User: An aspartate on a helix of the target, UniProt Q9YBD5, lies against several residues of my starting nanobody. How do mutations change this interface?

Target: MEGEGLLVRKIRSGVVIDHIPPGRAFTMLKALGLLPPRGYRWRIAVVINAESSKLGRKDILKIEGYKPRQRDLEVLGIIAPGATFNVIEDYKVVEKVKLKLPEESQGVLRCPNPTCITRKEREKAVSKMVLVSQDPPAYRCVYCGTTVMGDEIHDLISP

Starting nanobody: EVQLVESGGGVVQPGGSLRLSCAASGFIFSEYAMSWVRQAPGKGPEWVSSIYSSGGRTLYADSVKGRFTISRDNSKNTLYLQMNSLRPEDTALYYCAKDFYVWEKFDYSSQGTLVTVSS

The predicted pose of the binder on its target:
């Protein structure tokens, strides 16, 4: 990770997410379960509206000590496709991933249709949403055909 | 701690109107979709309406579509339900809920606000 004009100190270990479209850093924290009232285990730095040669403006998220889960890349890719996900160990980037919209989501994106079979506890059907457009991002439920697009998708991420 | 406080219920005649409010605290309101749920006497909870976190898109149960309007003011952490053309079958205890309503998993963490439609 090399950034001009670092706004926050480098972290020894954890995760740095760079090139986040402006306004999405808190949405990411919500999706990771890191907003109140959760624990205080991680030191979190949020940079809002920083200058970006790539985007004009960006958010940056640094989470010290955080060990990402398998679903985290899917969740963060839904929120900020194109952002850079960096894993840090001993002040070094040991893994760098460009986040992308998953082609399908099973059990992570919920269907918003209240009559969908996946919304009925008794049926035990797990939601499955498939990508139908990259720009604007859009997903369609495989069970009832309901489509969601744009920033509305973010509200559908399971807790 | 998440707190939701409903108000605005009362007794009205059929065809009347009421506006319900829900004051929210303990979470970042603008990051969450919100819902209205009602429970008529002797029945289970019924989803009424939902609104996305931005306020840009709304969803309604067929039984209230065209008569009820959900809205939100993110600067005041408040959710609203404008109920017009009220009918006796709208009589219920009304609750707001954080996030989209999950069928059969409604958590009654608040008192709700009672709406009675009768002549």

Model: That is target Asp155, which hydrogen-bonds to binder Ser53. Numbering runs sequentially along each chain, not by an antibody scheme. Every structure and outcome here is a computational prediction, with no laboratory measurement behind it.

User: Binder Phe100 rests on target Asp155 and Leu156, and binder Tyr101 makes a backbone hydrogen bond to target Arg119. Should I prioritize Phe100Arg/Tyr101Asn?

Model: No, predicted binding falls sharply, so the starting design remains the template, the best so far. The variant has no reliable pose. Losing aromatic packing may be responsible, though neither mutation is tested alone.

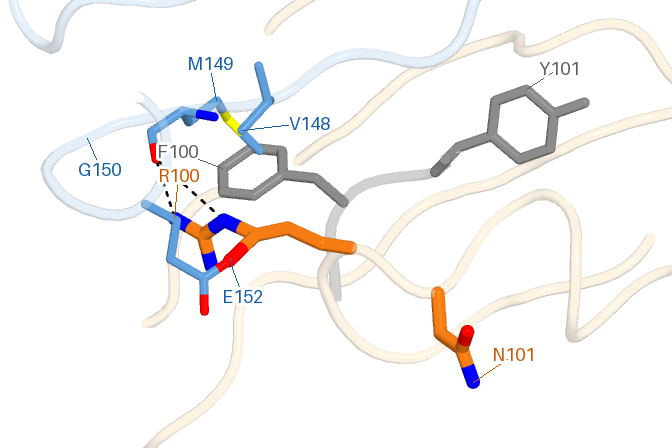
Phe100Arg/Tyr101Asn near target Val148 and Glu152, with the old binder overlaid on the new pose, old side chains gray, new ones orange and target residues blue. Dashes in these pictures mark polar contacts in a single prediction; the text follows the consensus of the predictions, so the two can differ.

User: Binder Ile28 touches target Leu35, while binder Val102 grazes target Arg119. Does Ile28Leu/Val102Ser tighten or loosen the modelled complex?

Model: It tightens the modelled complex and becomes the template. Leu28 lies against target Phe26, Ser102 has no lasting partner, and binder Glu31 and Trp103 gain packing on target Thr27 and Pro114, respectively. Leucine may suit the hydrophobic patch, or serine an exposed position.

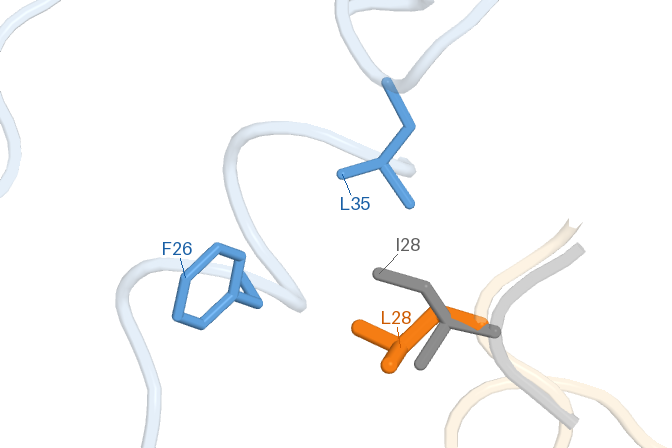
Ile28Leu with target Phe26 and Leu35.

User: Binder Leu28 meets target Phe26, while binder Asp107 and Tyr108 lack stable contacts. Is binding gained or reduced with Leu28Tyr/Asp107Ser/Tyr108Arg?

Model: Neither; predicted binding is about the same, and the template stays. Tyr28 spans target Phe26, Leu35 and Pro36, but binder Trp103 leaves target Pro114, so gains and losses may cancel.

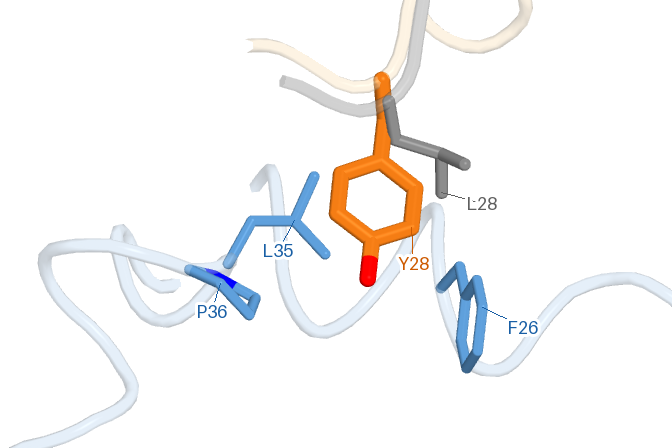
Leu28Tyr with target Phe26, Leu35 and Pro36.

User: Leu28Trp/Phe106Thr/Tyr108Arg replaces that same leucine and two residues without steady target partners. Is its effect on affinity positive, negative or null?

Model: Positive in the prediction, making this the template. Trp28 covers target Phe26, Leu35 and Pro36, a nonpolar surface that plausibly suits a broad ring. Yet tyrosine reaches those residues with no net gain, so the contacts alone do not explain the improvement, and Thr106 may contribute.

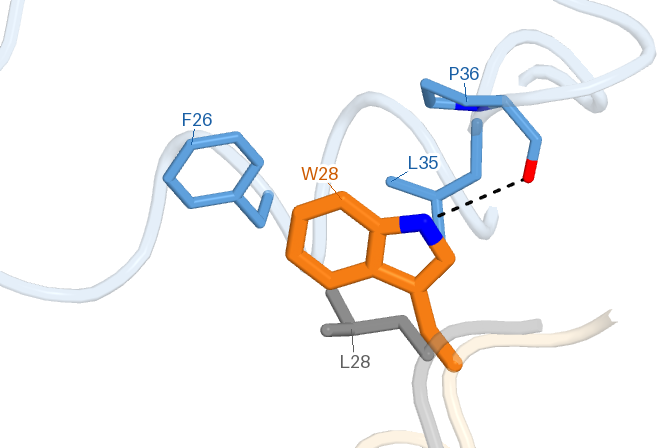
Leu28Trp with target Phe26, Leu35 and Pro36.

User: Binder Phe27, Thr106 and Asp107 make no persistent target contact. How would you characterise Phe27Ser/Thr106Phe/Asp107Ser?

Model: Unfavourable: computed binding suffers, and the template is kept. The new residues also lack partners. Binder Lys105 gains a salt bridge to target Glu121, but binder Tyr52 loses target Val148, suggesting an indirect effect through loop shape.

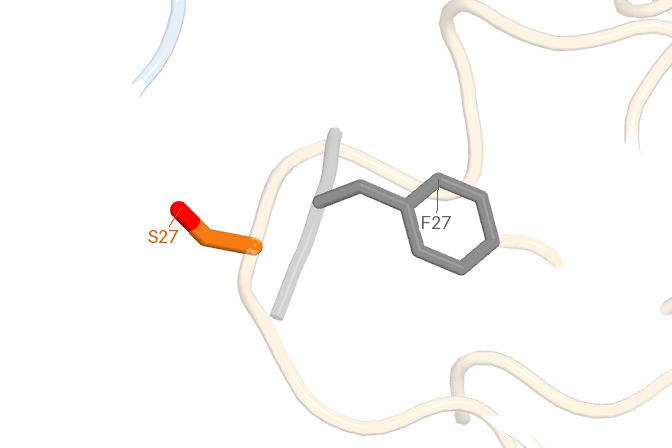
Phe27Ser, with the old binder overlaid on the new pose and no target residue near enough to draw.

User: Binder Lys98, like Thr106, has no regular partner on the target. Should I prioritize Lys98Ala/Thr106His?

Model: No, keep the template; expected binding falls. Neither replacement engages the target. Despite some new contacts elsewhere, binder Tyr52, Phe100 and Glu104 lose their respective interactions with target Val148, Asp155 and Arg110. Perhaps the mutations disturb the base of the third binding loop.

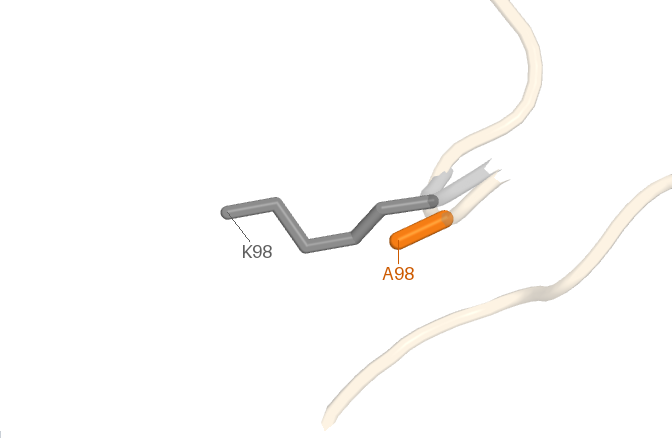
Lys98Ala, with no target residue near enough to draw.

User: Of the binder residues replaced in Phe27Tyr/Gly55Ser/Leu59Met/Thr106His, only Leu59 consistently touches the target, at Pro112. Does this variant tighten or loosen the complex?

Model: It tightens the modelled complex, and all four mutations enter the template. Met59 keeps the proline contact, while Ser55 packs against and hydrogen-bonds to target Glu152. Binder Ala33 adds a backbone hydrogen bond to target Asp155. A hydroxyl suits the acidic helix and may explain the gain, but is not tested separately.

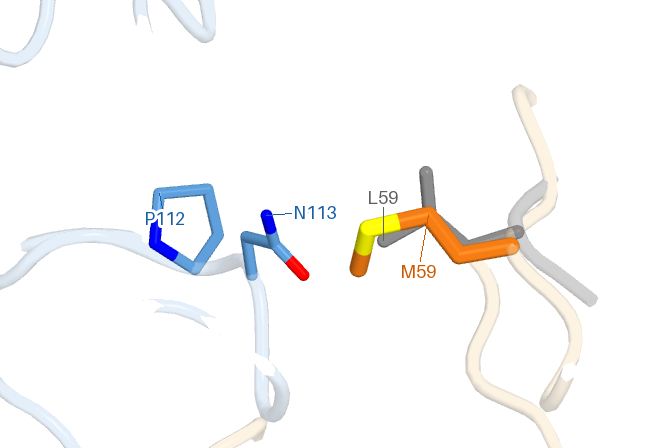
Leu59Met with target Pro112 and Asn113.

User: Binder Ser54 brushes target Asp151, Glu152 and Asp155; binder Tyr27 and Arg108 have no firm contacts. Is binding gained or reduced with Tyr27Phe/Ser54Asn/Arg108Trp?

Model: Neither, by the prediction, so the template stands. Asn54 only skims target Asp151 and His154, and the other two stay unengaged, probably leaving little to change.

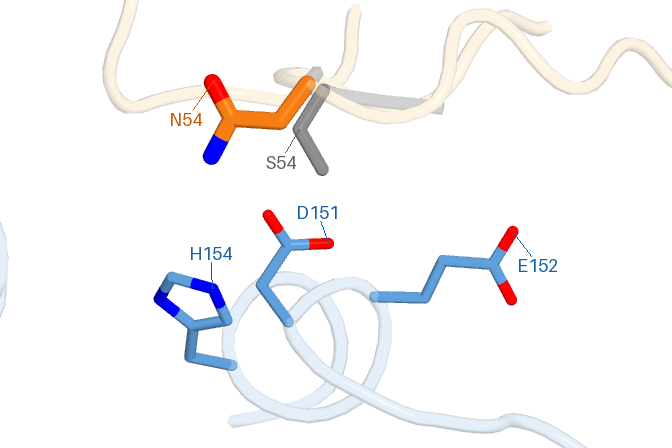
Ser54Asn with target Asp151, Glu152 and His154.

User: Tyr27Phe/Ser54Thr replaces the same unengaged tyrosine and lightly touching serine. Is the effect positive, negative or null?

Model: Essentially null for computed affinity, and the template is unchanged. Thr54 hydrogen-bonds to target Asp151, but binder Ala33 loses its backbone bond to target Asp155, possibly an even trade.

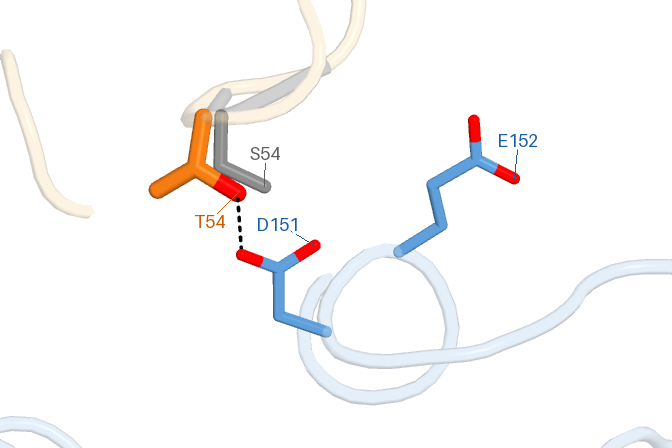
Ser54Thr with target Asp151 and Glu152.

User: Characterise Tyr27Phe alone, given that the tyrosine holds no steady contact.

Model: Neutral: predicted binding is practically unaltered, and the template keeps Tyr27. Phenylalanine finds no partner either, so the hydroxyl appears dispensable.

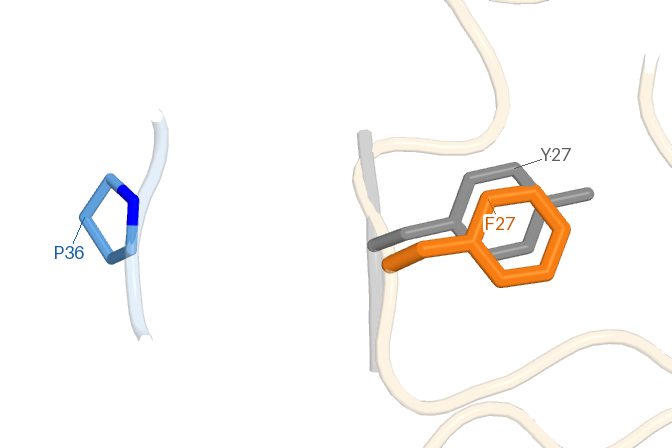
Tyr27Phe with target Pro36.

User: Binder Gly26 grazes target Pro37, and binder Ser53 hydrogen-bonds to target Asp155. Binder Arg57 bonds to the target's Thr147 backbone and forms a salt bridge with its Glu152. Should I prioritize Gly26Gln/Ser53Tyr/Arg57His?

Model: No, expected binding drops steeply, and the template stays. No dependable pose emerges. Tyrosine may crowd the aspartate, and the shorter, mostly neutral histidine would be a poor salt-bridge partner, though the mutations' effects cannot be separated.

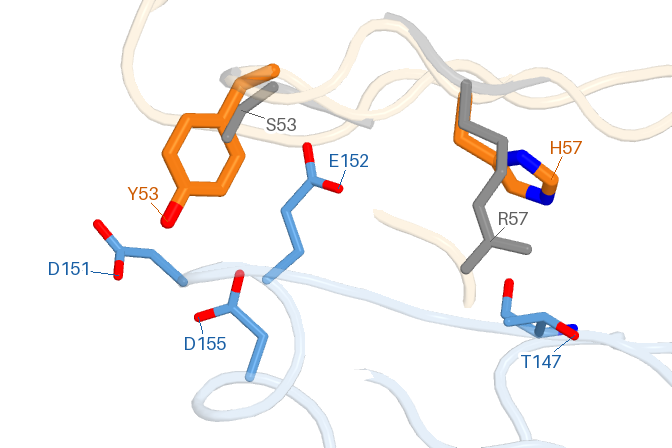
Ser53Tyr/Arg57His near target Thr147, Glu152 and Asp155, with the old binder overlaid on the new pose.

User: Binder Trp28 covers target Phe26, Leu35 and Pro36; binder Tyr52 lies on target Val148, Glu152 and Asp155; binder Ser54 skims the acidic helix. Does Trp28Met/Tyr52Trp/Ser54Lys tighten or loosen the complex?

Model: It tightens the modelled complex slightly and becomes the template. Trp52 keeps tyrosine's partners, adds target Pro112 and Leu156, and hydrogen-bonds to the target's Glu152 backbone. Met28 retains only target Phe26, and Lys54 just reaches target Thr27 and Asp151. Wider packing at 52 may outweigh narrower packing at 28.

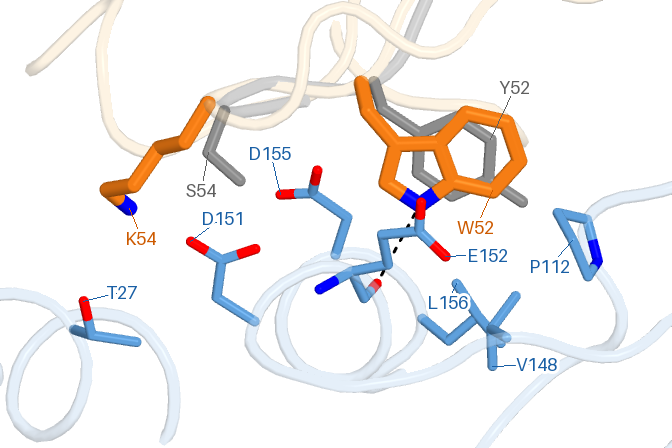
Tyr52Trp/Ser54Lys with target Thr27, Pro112, Val148, Asp151, Glu152, Asp155 and Leu156.

User: Binder Tyr32 leans on target Lys30, and binder Arg57 holds target Thr147 and Glu152. Binder Phe100 contacts target Pro112, Asp155, Leu156 and Arg119. Is binding gained or reduced with Tyr32Val/Arg57Val/Phe100Gln?

Model: Greatly reduced in the prediction, so the template is retained. The placement is too uncertain to assign contacts. Removing two rings and a salt bridge together probably strips away too much of the interface.

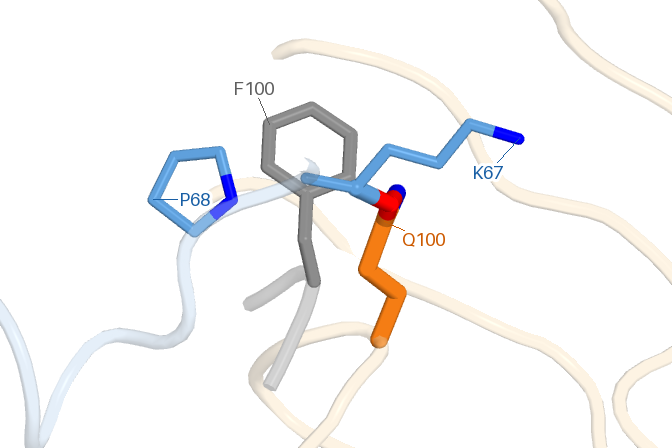
Phe100Gln near target Lys67 and Pro68, with the old binder overlaid on the new pose.

User: Binder Glu31 hydrogen-bonds to target Thr27 and Lys30, and binder Met59 sits against target Pro112. Is the effect of Glu31Ser/Met59Phe positive, negative or null?

Model: Strongly negative for predicted affinity, and neither mutation is kept. There is no trustworthy pose. Serine may be too short to reach the threonine, or phenylalanine too rigid to fit beside the proline.

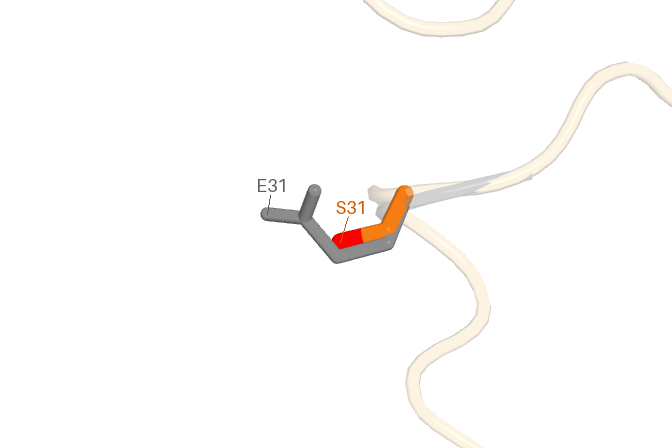
Glu31Ser, with the old binder overlaid on the new pose and no target residue near enough to draw.

User: Which design is best overall?

Model: The template produced by Trp28Met/Tyr52Trp/Ser54Lys, which has a confidently modelled interface and far better predicted binding than the start. In total it carries Phe27Tyr/Ile28Met/Tyr52Trp/Ser54Lys/Gly55Ser/Leu59Met/Val102Ser/Phe106His/Tyr108Arg.

Final nanobody: EVQLVESGGGVVQPGGSLRLSCAASGYMFSEYAMSWVRQAPGKGPEWVSSIWSKSGRTMYADSVKGRFTISRDNSKNTLYLQMNSLRPEDTALYYCAKDFYSWEKHDRSSQGTLVTVSS

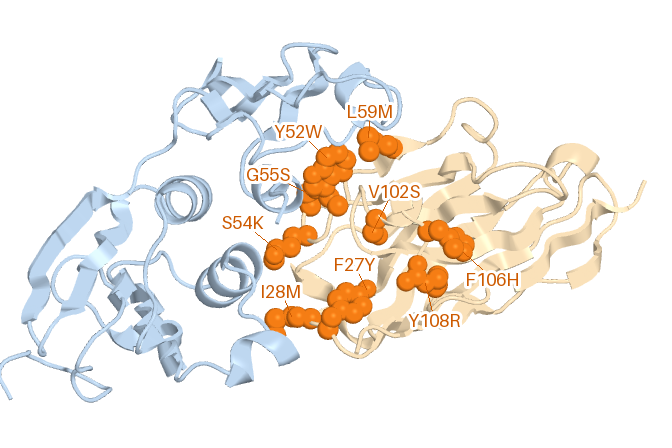
The final complex, with the target pale blue, the binder pale orange and side chains that differ from the start as orange spheres.

User: What does this target want from a binder?

Model: The predictions favor aromatic packing and polar partners around the target helix bearing Glu152, Asp155 and Leu156. On the binder, that means large rings at 52 and 100, a small hydroxyl at 53 and arginine at 57. Serine at 55 may help, although its bond is not among the final contacts.

Further out, they favor a hydrophobic binder residue 28 against target Phe26, a flexible nonpolar 59 against target Pro112, and binder Glu31 and Tyr32 beside target Thr27 and Lys30. Binder Tyr101 and Glu104 offer a ring and a negative charge to target Arg110 and Arg119.

Binder position 54 tolerates several polar side chains, and 27 takes phenylalanine or tyrosine. Avoid combinations that remove binder Glu31, Ser53, Arg57 or Phe100, and be cautious about shrinking residues 27 or 98, even though they lack direct contacts. Each of these warnings rests on mutations made in groups.